# Side-chain changes at the interface of a minibinder with YobA

The target was Protein YobA from Burkholderiaceae, possibly a single domain of it: MLCAAALFVAQSAGAHVFPSQREPAAGSTVSAPAQVTITFDGPLEPAFSTLTVTDAAGKPVSAGNASIDAQQPDVISAPLRALAAGHYTVHWVAVASDGHRTHGDYSFDVK

The starting design was a minibinder of 92 residues: PSALERAARSPEGVRAYLRPLVLTLARYPGEDDPERDRALVYLVALRKRYIRRGLAEAAAEELERLEREEPDPEVRERIRRLRERLAREAAQ

Computed backbone of the complex, before any changes:
Amino acid sequence: MLCAAALFVAQSAGAHVFPSQREPAAGSTVSAPAQVTITFDGPLEPAFSTLTVTDAAGKPVSAGNASIDAQQPDVISAPLRALAAGHYTVHWVAVASDGHRTHGDYSFDVK
Amino acid sequence: PSALERAARSPEGVRAYLRPLVLTLARYPGEDDPERDRALVYLVALRKRYIRRGLAEAAAEELERLEREEPDPEVRERIRRLRERLAREAAQ
Repeated sequence: MLCAAALFVAQSAGAHVFPSQREPAAGSTVSAPAQVTITFDGPLEPAFSTLTVTDAAGKPVSAGNASIDAQQPDVISAPLRALAAGHYTVHWVAVASDGHRTHGDYSFDVK
Repeated sequence: PSALERAARSPEGVRAYLRPLVLTLARYPGEDDPERDRALVYLVALRKRYIRRGLAEAAAEELERLEREEPDPEVRERIRRLRERLAREAAQ
């Protein structure tokens, strides 16, 4: 009954990227941050990668467009308006430098 | 040489390869669609090559033509958005 799947099966051909660090961290409660930053496990394509933040009512609270510094191609950040205490959702779309797309969301609270 | 390298040698090649990729992305807007995901991989690769070869104007002209000629207003708007994204400089 044991399927001897080869431990050396080649990984998927894609270079999909996923968050390795989030500031504020997912599920955290923090003082109002001036920005959201996500570090990915590989470099991003700036033309198609996005980062937005919404409040509990679904209204955007970003103060400007997300940006990726060319010197740190795995890091995307978005500036925020002054946030009231409450619950916030981060929405991200990451396109790796070779074009593979991933997406997700997570939340944090402001005290 | 790869098909993308051959495509990026001339304005005609860029236009011919760009067209099906853009139309796939604009006409099939579903999330997590493998066909769209593959089209995006090829589009990013094609764009790197045509920028390197100095053919960005040919690409922009084709995108404008595709937008202008598209009869479906929702598809036309998606082509317009792609054109704007592809026209951005790398984030510097």

The site on the target combined loop residues (Leu44 to Phe48, Ala70, Ser97 and Asp98) with strand residues (Val95, Gly99, His100, Arg101 and His103). At the outset, binder helix 3 laid Leu40, Leu43 and Val44 against target Phe48, which Leu82 and Leu86 also reached from helix 5. Binder Val41 rested on target Gly99 and His100, while binder Asp32, Arg47 and Lys48 made polar contacts.

Every structure and binding effect described here was predicted by computation, and none was measured. Each design was made from, and compared with, the highest-ranking design up to that point, called the reference. All swaps were in the binder.

## The borders of the helix 3 contact

The first design, Lys48→His + Arg85→Phe, ranked lower than the starting sequence. Binder Lys48 had donated a hydrogen bond to the backbone of target Ser97, and Arg85 in helix 5 had grazed target Ala47 and Phe48. Both replacements exchanged a flexible, charged chain for a ring. The variant could not be placed reliably on the target, and the effects of the swaps could not be separated.

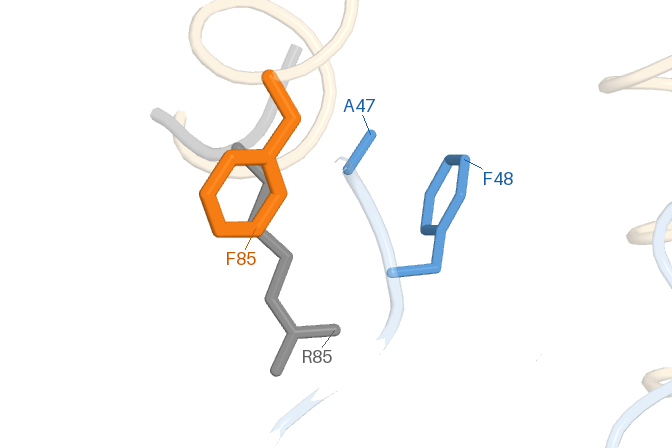
Arg85→Phe beside target Ala47 and Phe48, with the old side chain in gray, the new one in orange and target residues in blue. These views use one predicted model apiece and draw its polar contacts as dashes; the text goes by what most predictions agree on, which may be fewer bonds.

Val41→Lys reduced predicted binding. The valine, in helix 3, had fitted against target Gly99 and His100, and the lysine variant gave no dependable complex. Glycine leaves the backbone exposed to close approach, so this spot probably suited a compact nonpolar group better than a long, charged one.

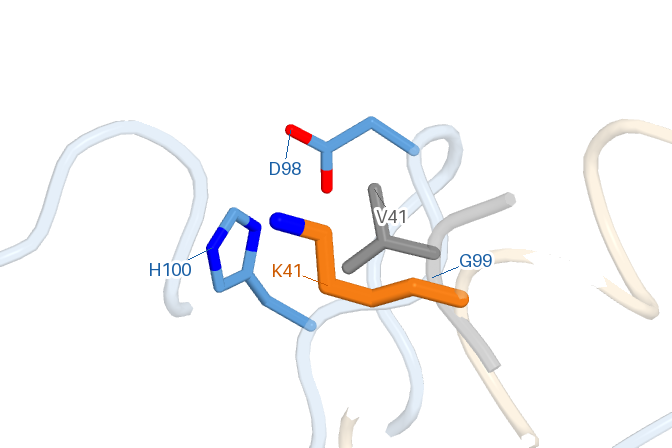
Val41→Lys with target Asp98, Gly99 and His100.

For Asp32→Pro, the predicted effect was negative. From its loop, the aspartate had formed a salt bridge with target Arg101 and a hydrogen bond with target His103. A proline side chain can make neither, and it also restricts the backbone. Either change might explain why the binder's position became uncertain.

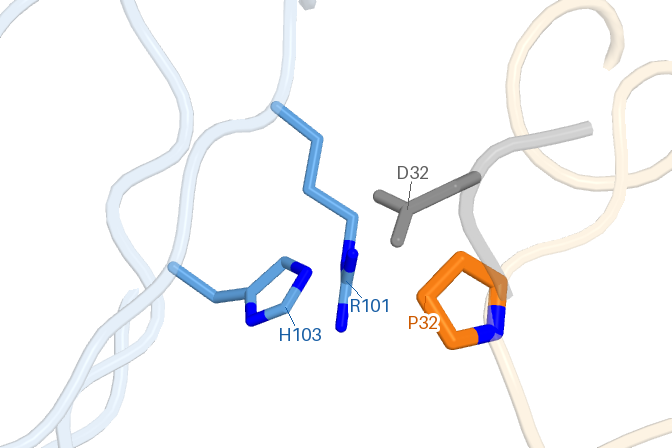
Asp32→Pro with target Arg101 and His103.

## The target loop from Glu45 to Phe48

Arg81→Met + Leu82→Phe, both in helix 5, was computed to be favorable and became the reference. Arg81 had made no lasting contact, whereas methionine lay against target Pro46 and Ala47, a plausible match between nonpolar surfaces. Phe82 only skimmed target Glu45, Ala47 and Phe48, where leucine had rested firmly on Phe48.

The binder also moved on the target. Its Leu25 reached target Phe48, and its Asp37 met target Arg101. In exchange, Leu40 left target Val95, Val44 left target Phe48, and binder Lys48 gave up its hydrogen bond to target Ser97. The gain belonged to the pair of swaps and could not be assigned to either.

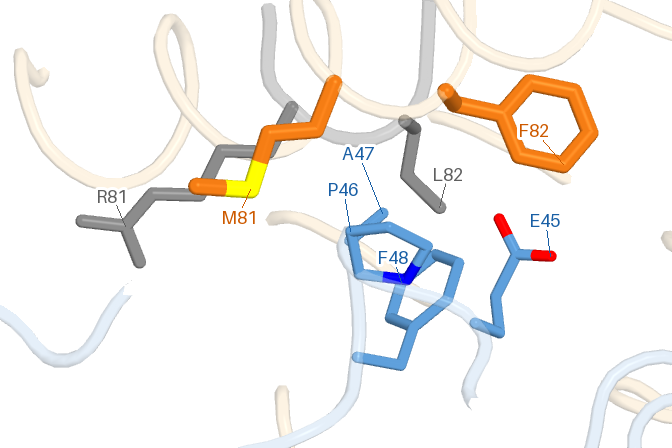
Leu82→Phe + Arg81→Met near target Glu45, Pro46, Ala47 and Phe48, with the old binder laid onto the new pose.

Leu43→Phe was predicted to impair binding severely. The leucine had sat against target Phe48, and no trustworthy arrangement emerged with phenylalanine in its place. Although aromatic rings often pair well, the larger, stiffer side chain probably did not fit the space between helix 3 and the target's ring.

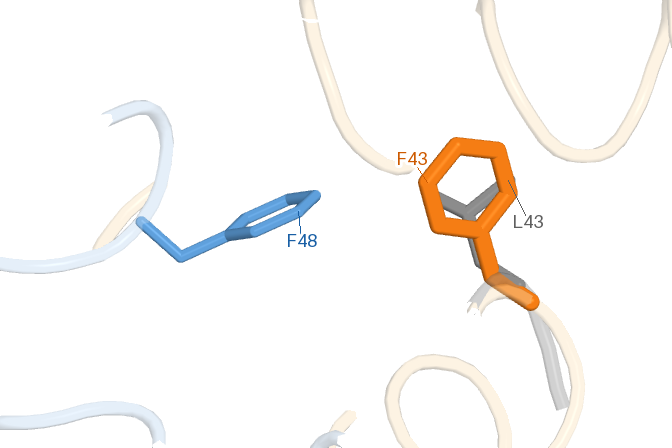
Leu43→Phe beside target Phe48.

With Arg47→Gly, the design ranked lower. The swap removed a salt bridge from helix 3 to target Glu45, and glycine offered no contact in return. Binder Phe82 settled against Glu45, but apparently did not compensate. The lost charge pair was the likeliest cause, though glycine also tends to destabilize helices.

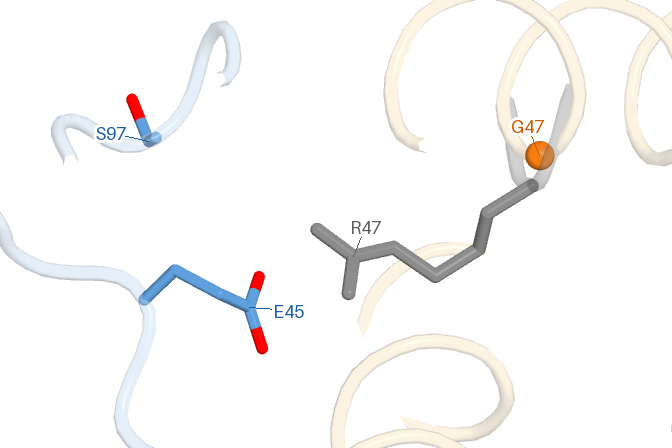
Arg47→Gly with target Glu45 and Ser97.

## The Arg101 flank and the neighboring helices

Asp32→Glu + Asp37→Phe + Val41→Ala was computed to be strongly unfavorable. In the reference, both aspartates had met target Arg101, and Val41 had covered target Gly99 and His100. The swaps lengthened one acid, replaced the other with a ring and shrank the valine. Any of these could have disturbed the fit along the strand, and the resulting complex was too uncertain to show which.

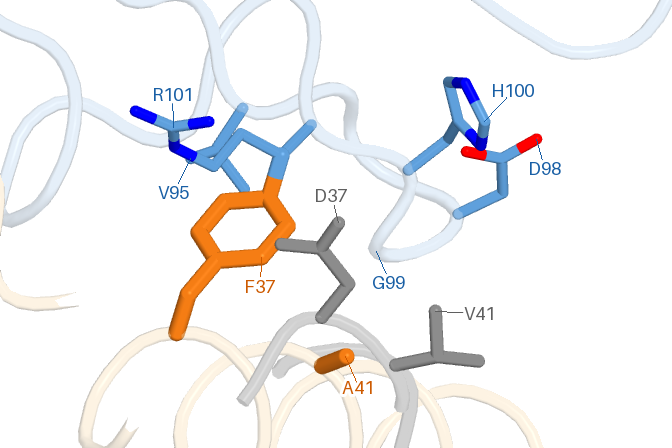
Val41→Ala + Asp37→Phe with target Val95, Asp98, Gly99, His100 and Arg101.

Predicted binding fell steeply with Ala26→Val + Arg78→Glu + Arg85→Pro, and the model found no clear placement. The original residues had been peripheral: Ala26 in helix 2 brushed target Phe48, Arg78 brushed target Ala47, and Arg85 lay lightly along target Leu44 to Pro46 and Ser97. Such faint contacts hardly explained the loss. Proline may have disrupted helix 5, but it was not tested alone.

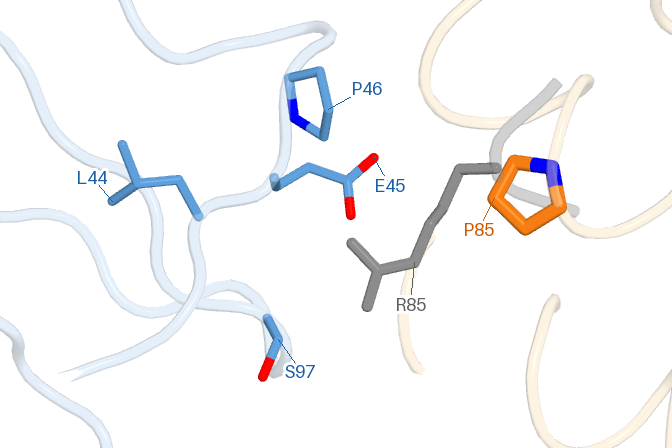
Arg85→Pro near target Leu44, Glu45, Pro46 and Ser97, with the variant laid onto the earlier design's pose.

The design carrying Asp33→Ser + Arg36→Tyr + Phe82→Leu ranked below the reference. Neither Ser33 in the loop nor Tyr36 in helix 3 held on to the target. Leu82 regained target Phe48, and the binder shifted, recovering starting contacts from Leu40, Lys48 and Leu86. However, Leu25 lost target Phe48, and Asp32 and Asp37 lost their interactions with target Arg101. Phe82 may therefore have helped by favoring the newer arrangement, although the accompanying swaps left this open.

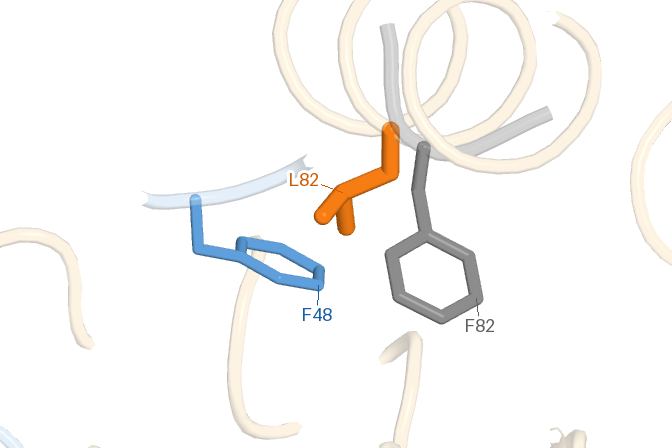
Phe82→Leu beside target Phe48, with the old binder laid onto the new pose.

Arg36→Tyr alone left predicted binding essentially unchanged. Binder Arg36 had placed a positive charge near target Arg101, whereas tyrosine lay against that residue. The salt bridge to Arg101 passed from binder Asp32 to Asp37, and Leu40 regained target Val95. These gains and the loss may have offset each other, and the reference was kept.

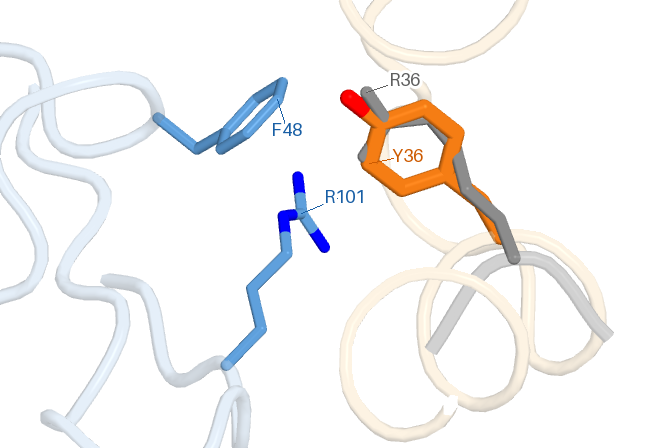
Arg36→Tyr with target Phe48 and Arg101.

Asp37→Gly + Arg78→Leu + Arg88→Ile had a strongly negative predicted effect and yielded no reliable complex. Asp37 had leaned on target Arg101, while the arginines in helix 5 had only grazed target Ala47 and Ala70. Glycine removed an acid beside a positive charge and may have loosened helix 3. This made it a plausible, though unproven, cause.

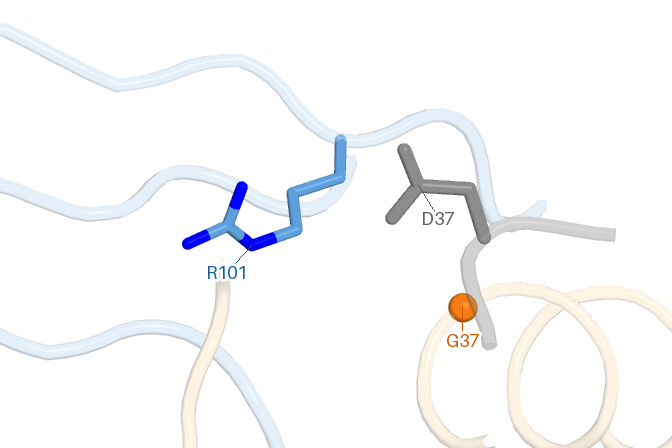
Asp37→Gly beside target Arg101, with the variant laid onto the earlier design's pose.

Within helix 3, Asp37→Phe + Leu40→Pro + Lys48→Gln ranked far lower, with the binder's position unresolved. Leu40 had spanned target Phe48 and Arg101, Asp37 had also met Arg101, and Lys48 had only skimmed target Ser97. Proline would be expected both to remove the central leucine contact and to distort the helix, but its share of the loss was unknown.

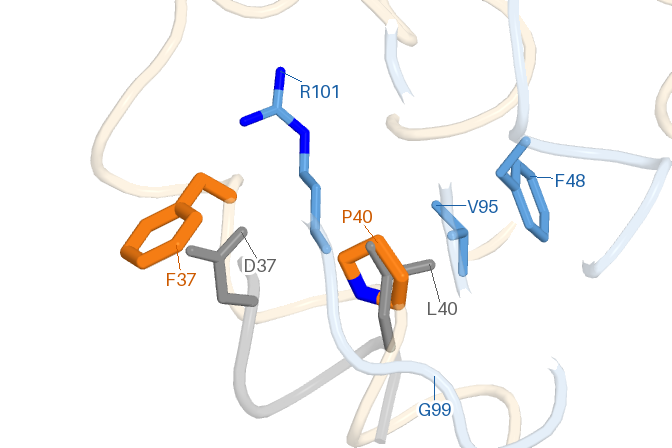
Leu40→Pro + Asp37→Phe with target Phe48, Val95, Gly99 and Arg101.

Leu43→Phe + Arg78→Met + Phe82→His sharply reduced predicted binding, and no credible pose was obtained. Leu43 had supported target Phe48, while Arg78 and Phe82 had made light contact around target Ala47. Because Leu43→Phe had caused a large loss alone, this design revealed little about the helix 5 swaps.

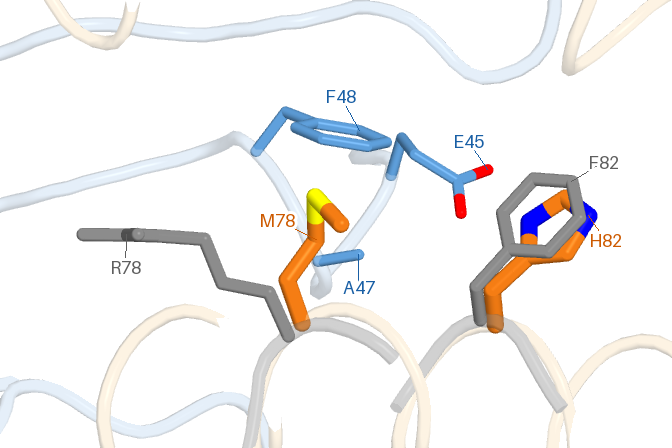
Phe82→His + Arg78→Met near target Glu45, Ala47 and Phe48, with the variant laid onto the earlier design's pose.

For Tyr28→Asn + Arg36→Tyr, the predicted effect was neutral, so the reference stood. Loop position 28 made no persistent contact with either side chain. This time Tyr36 just reached target Phe48, but the Arg101 salt bridge again passed from binder Asp32 to Asp37, and Leu40 again met target Val95. The resemblance to Arg36→Tyr alone suggested that Tyr28 mattered little.

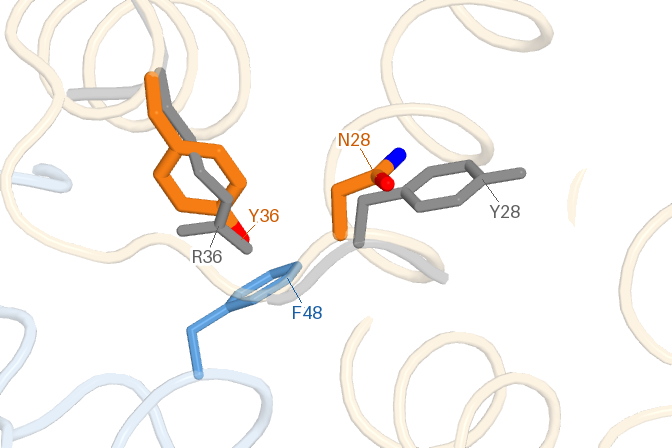
Arg36→Tyr + Tyr28→Asn with target Phe48.

## The surfaces of Pro46, Ala47 and Arg101

Met81→Glu was computed to be unfavorable. Glutamate lay against target Pro46 and Ala47 just as methionine had, so the contacts alone did not explain the result. A charged group is costly to shield from water against nonpolar residues, and nearby target Glu45 may have repelled it.

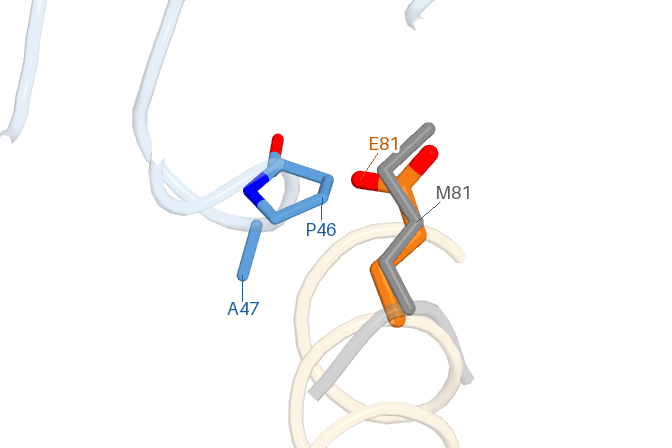
Met81→Glu with target Pro46 and Ala47.

Arg36→His + Arg78→Lys + Arg85→Met improved predicted binding, and all of these swaps were carried forward. His36 made no regular contact, but it removed the arginine from beside target Arg101. Lys78 brushed target Ala47 as arginine had. Met85 settled onto target Pro46, which Arg85 had only grazed. Reduced repulsion and better nonpolar contact were both possible explanations.

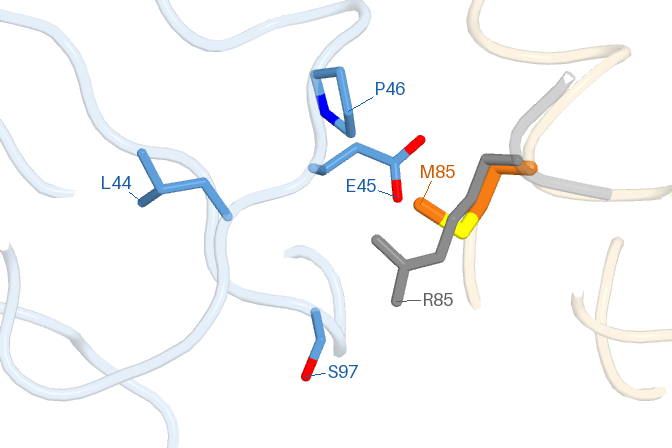
Arg85→Met with target Leu44, Glu45, Pro46 and Ser97.

The reversal Lys78→Arg ranked about level with the new reference, which therefore retained lysine. Both positively charged side chains made the same glancing contact with target Ala47. The preceding gain thus probably came from position 36, position 85 or both.

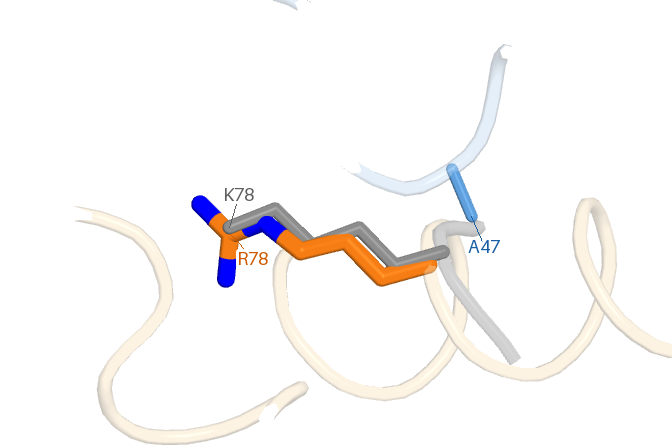
Lys78→Arg beside target Ala47.

His36→Tyr was predicted to improve binding and was adopted. Histidine had not engaged the target, whereas tyrosine lay against target Arg101, whose flat, charged end can associate well with an aromatic ring. Yet tyrosine had brought no gain when it replaced arginine earlier. Its advantage may therefore have depended on the residue it replaced or on the background, which now included Met85 and Lys78.

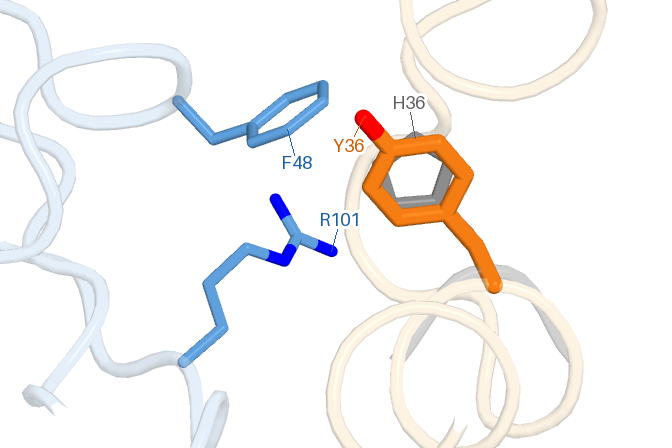
His36→Tyr with target Phe48 and Arg101.

## The resulting complex

The best design overall was this last one, which ranked far above the start and had a confidently predicted interface. It carried Arg36→Tyr + Arg78→Lys + Arg81→Met + Leu82→Phe + Arg85→Met.

Its sequence was: PSALERAARSPEGVRAYLRPLVLTLARYPGEDDPEYDRALVYLVALRKRYIRRGLAEAAAEELERLEREEPDPEVREKIRMFREMLAREAAQ

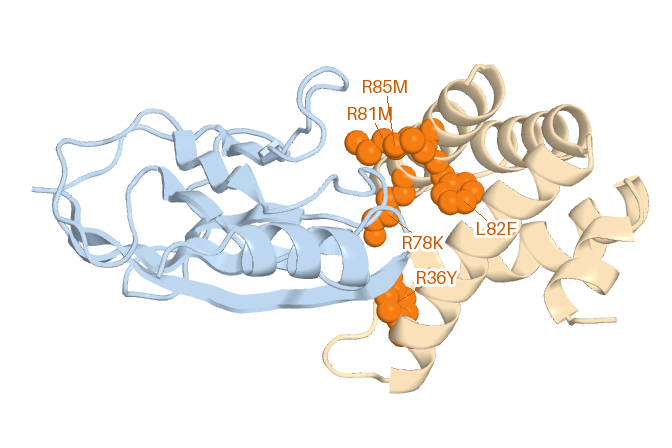
The whole final complex, with the target in pale blue, the binder in pale orange and side chains that differ from the start as orange spheres.

## What YobA wants from a binder

The predictions favored a nonpolar center around target Phe48, supplied by binder Leu25, Leu40 and Leu43. Leucine was strongly preferred to phenylalanine at position 43. Beside this center, binder Val41 covered target Gly99 and His100, and Val44 covered target Asp98 and Gly99. Target Pro46 and Ala47 were best served by uncharged, flexible side chains, with Met81 on both and Met85 on the proline. Phe82 belonged to the favored arrangement despite making little direct contact.

At the borders, the predictions favored complementary charges. Binder Arg47 paired with target Glu45. Target Arg101 received a salt bridge from Asp37 and an aromatic neighbor in Tyr36, whose benefit depended on context, while binder Asp32 formed a hydrogen bond with target His103. Position 78 accepted lysine or arginine, and the starting hydrogen bond to target Ser97 appeared dispensable.

The single swaps argued against proline at position 32, lysine at 41, phenylalanine at 43, glycine at 47 and glutamate at 81. On the weaker evidence of combined swaps, the predictions also favored keeping Asp37 and avoiding proline in the helices that face the target.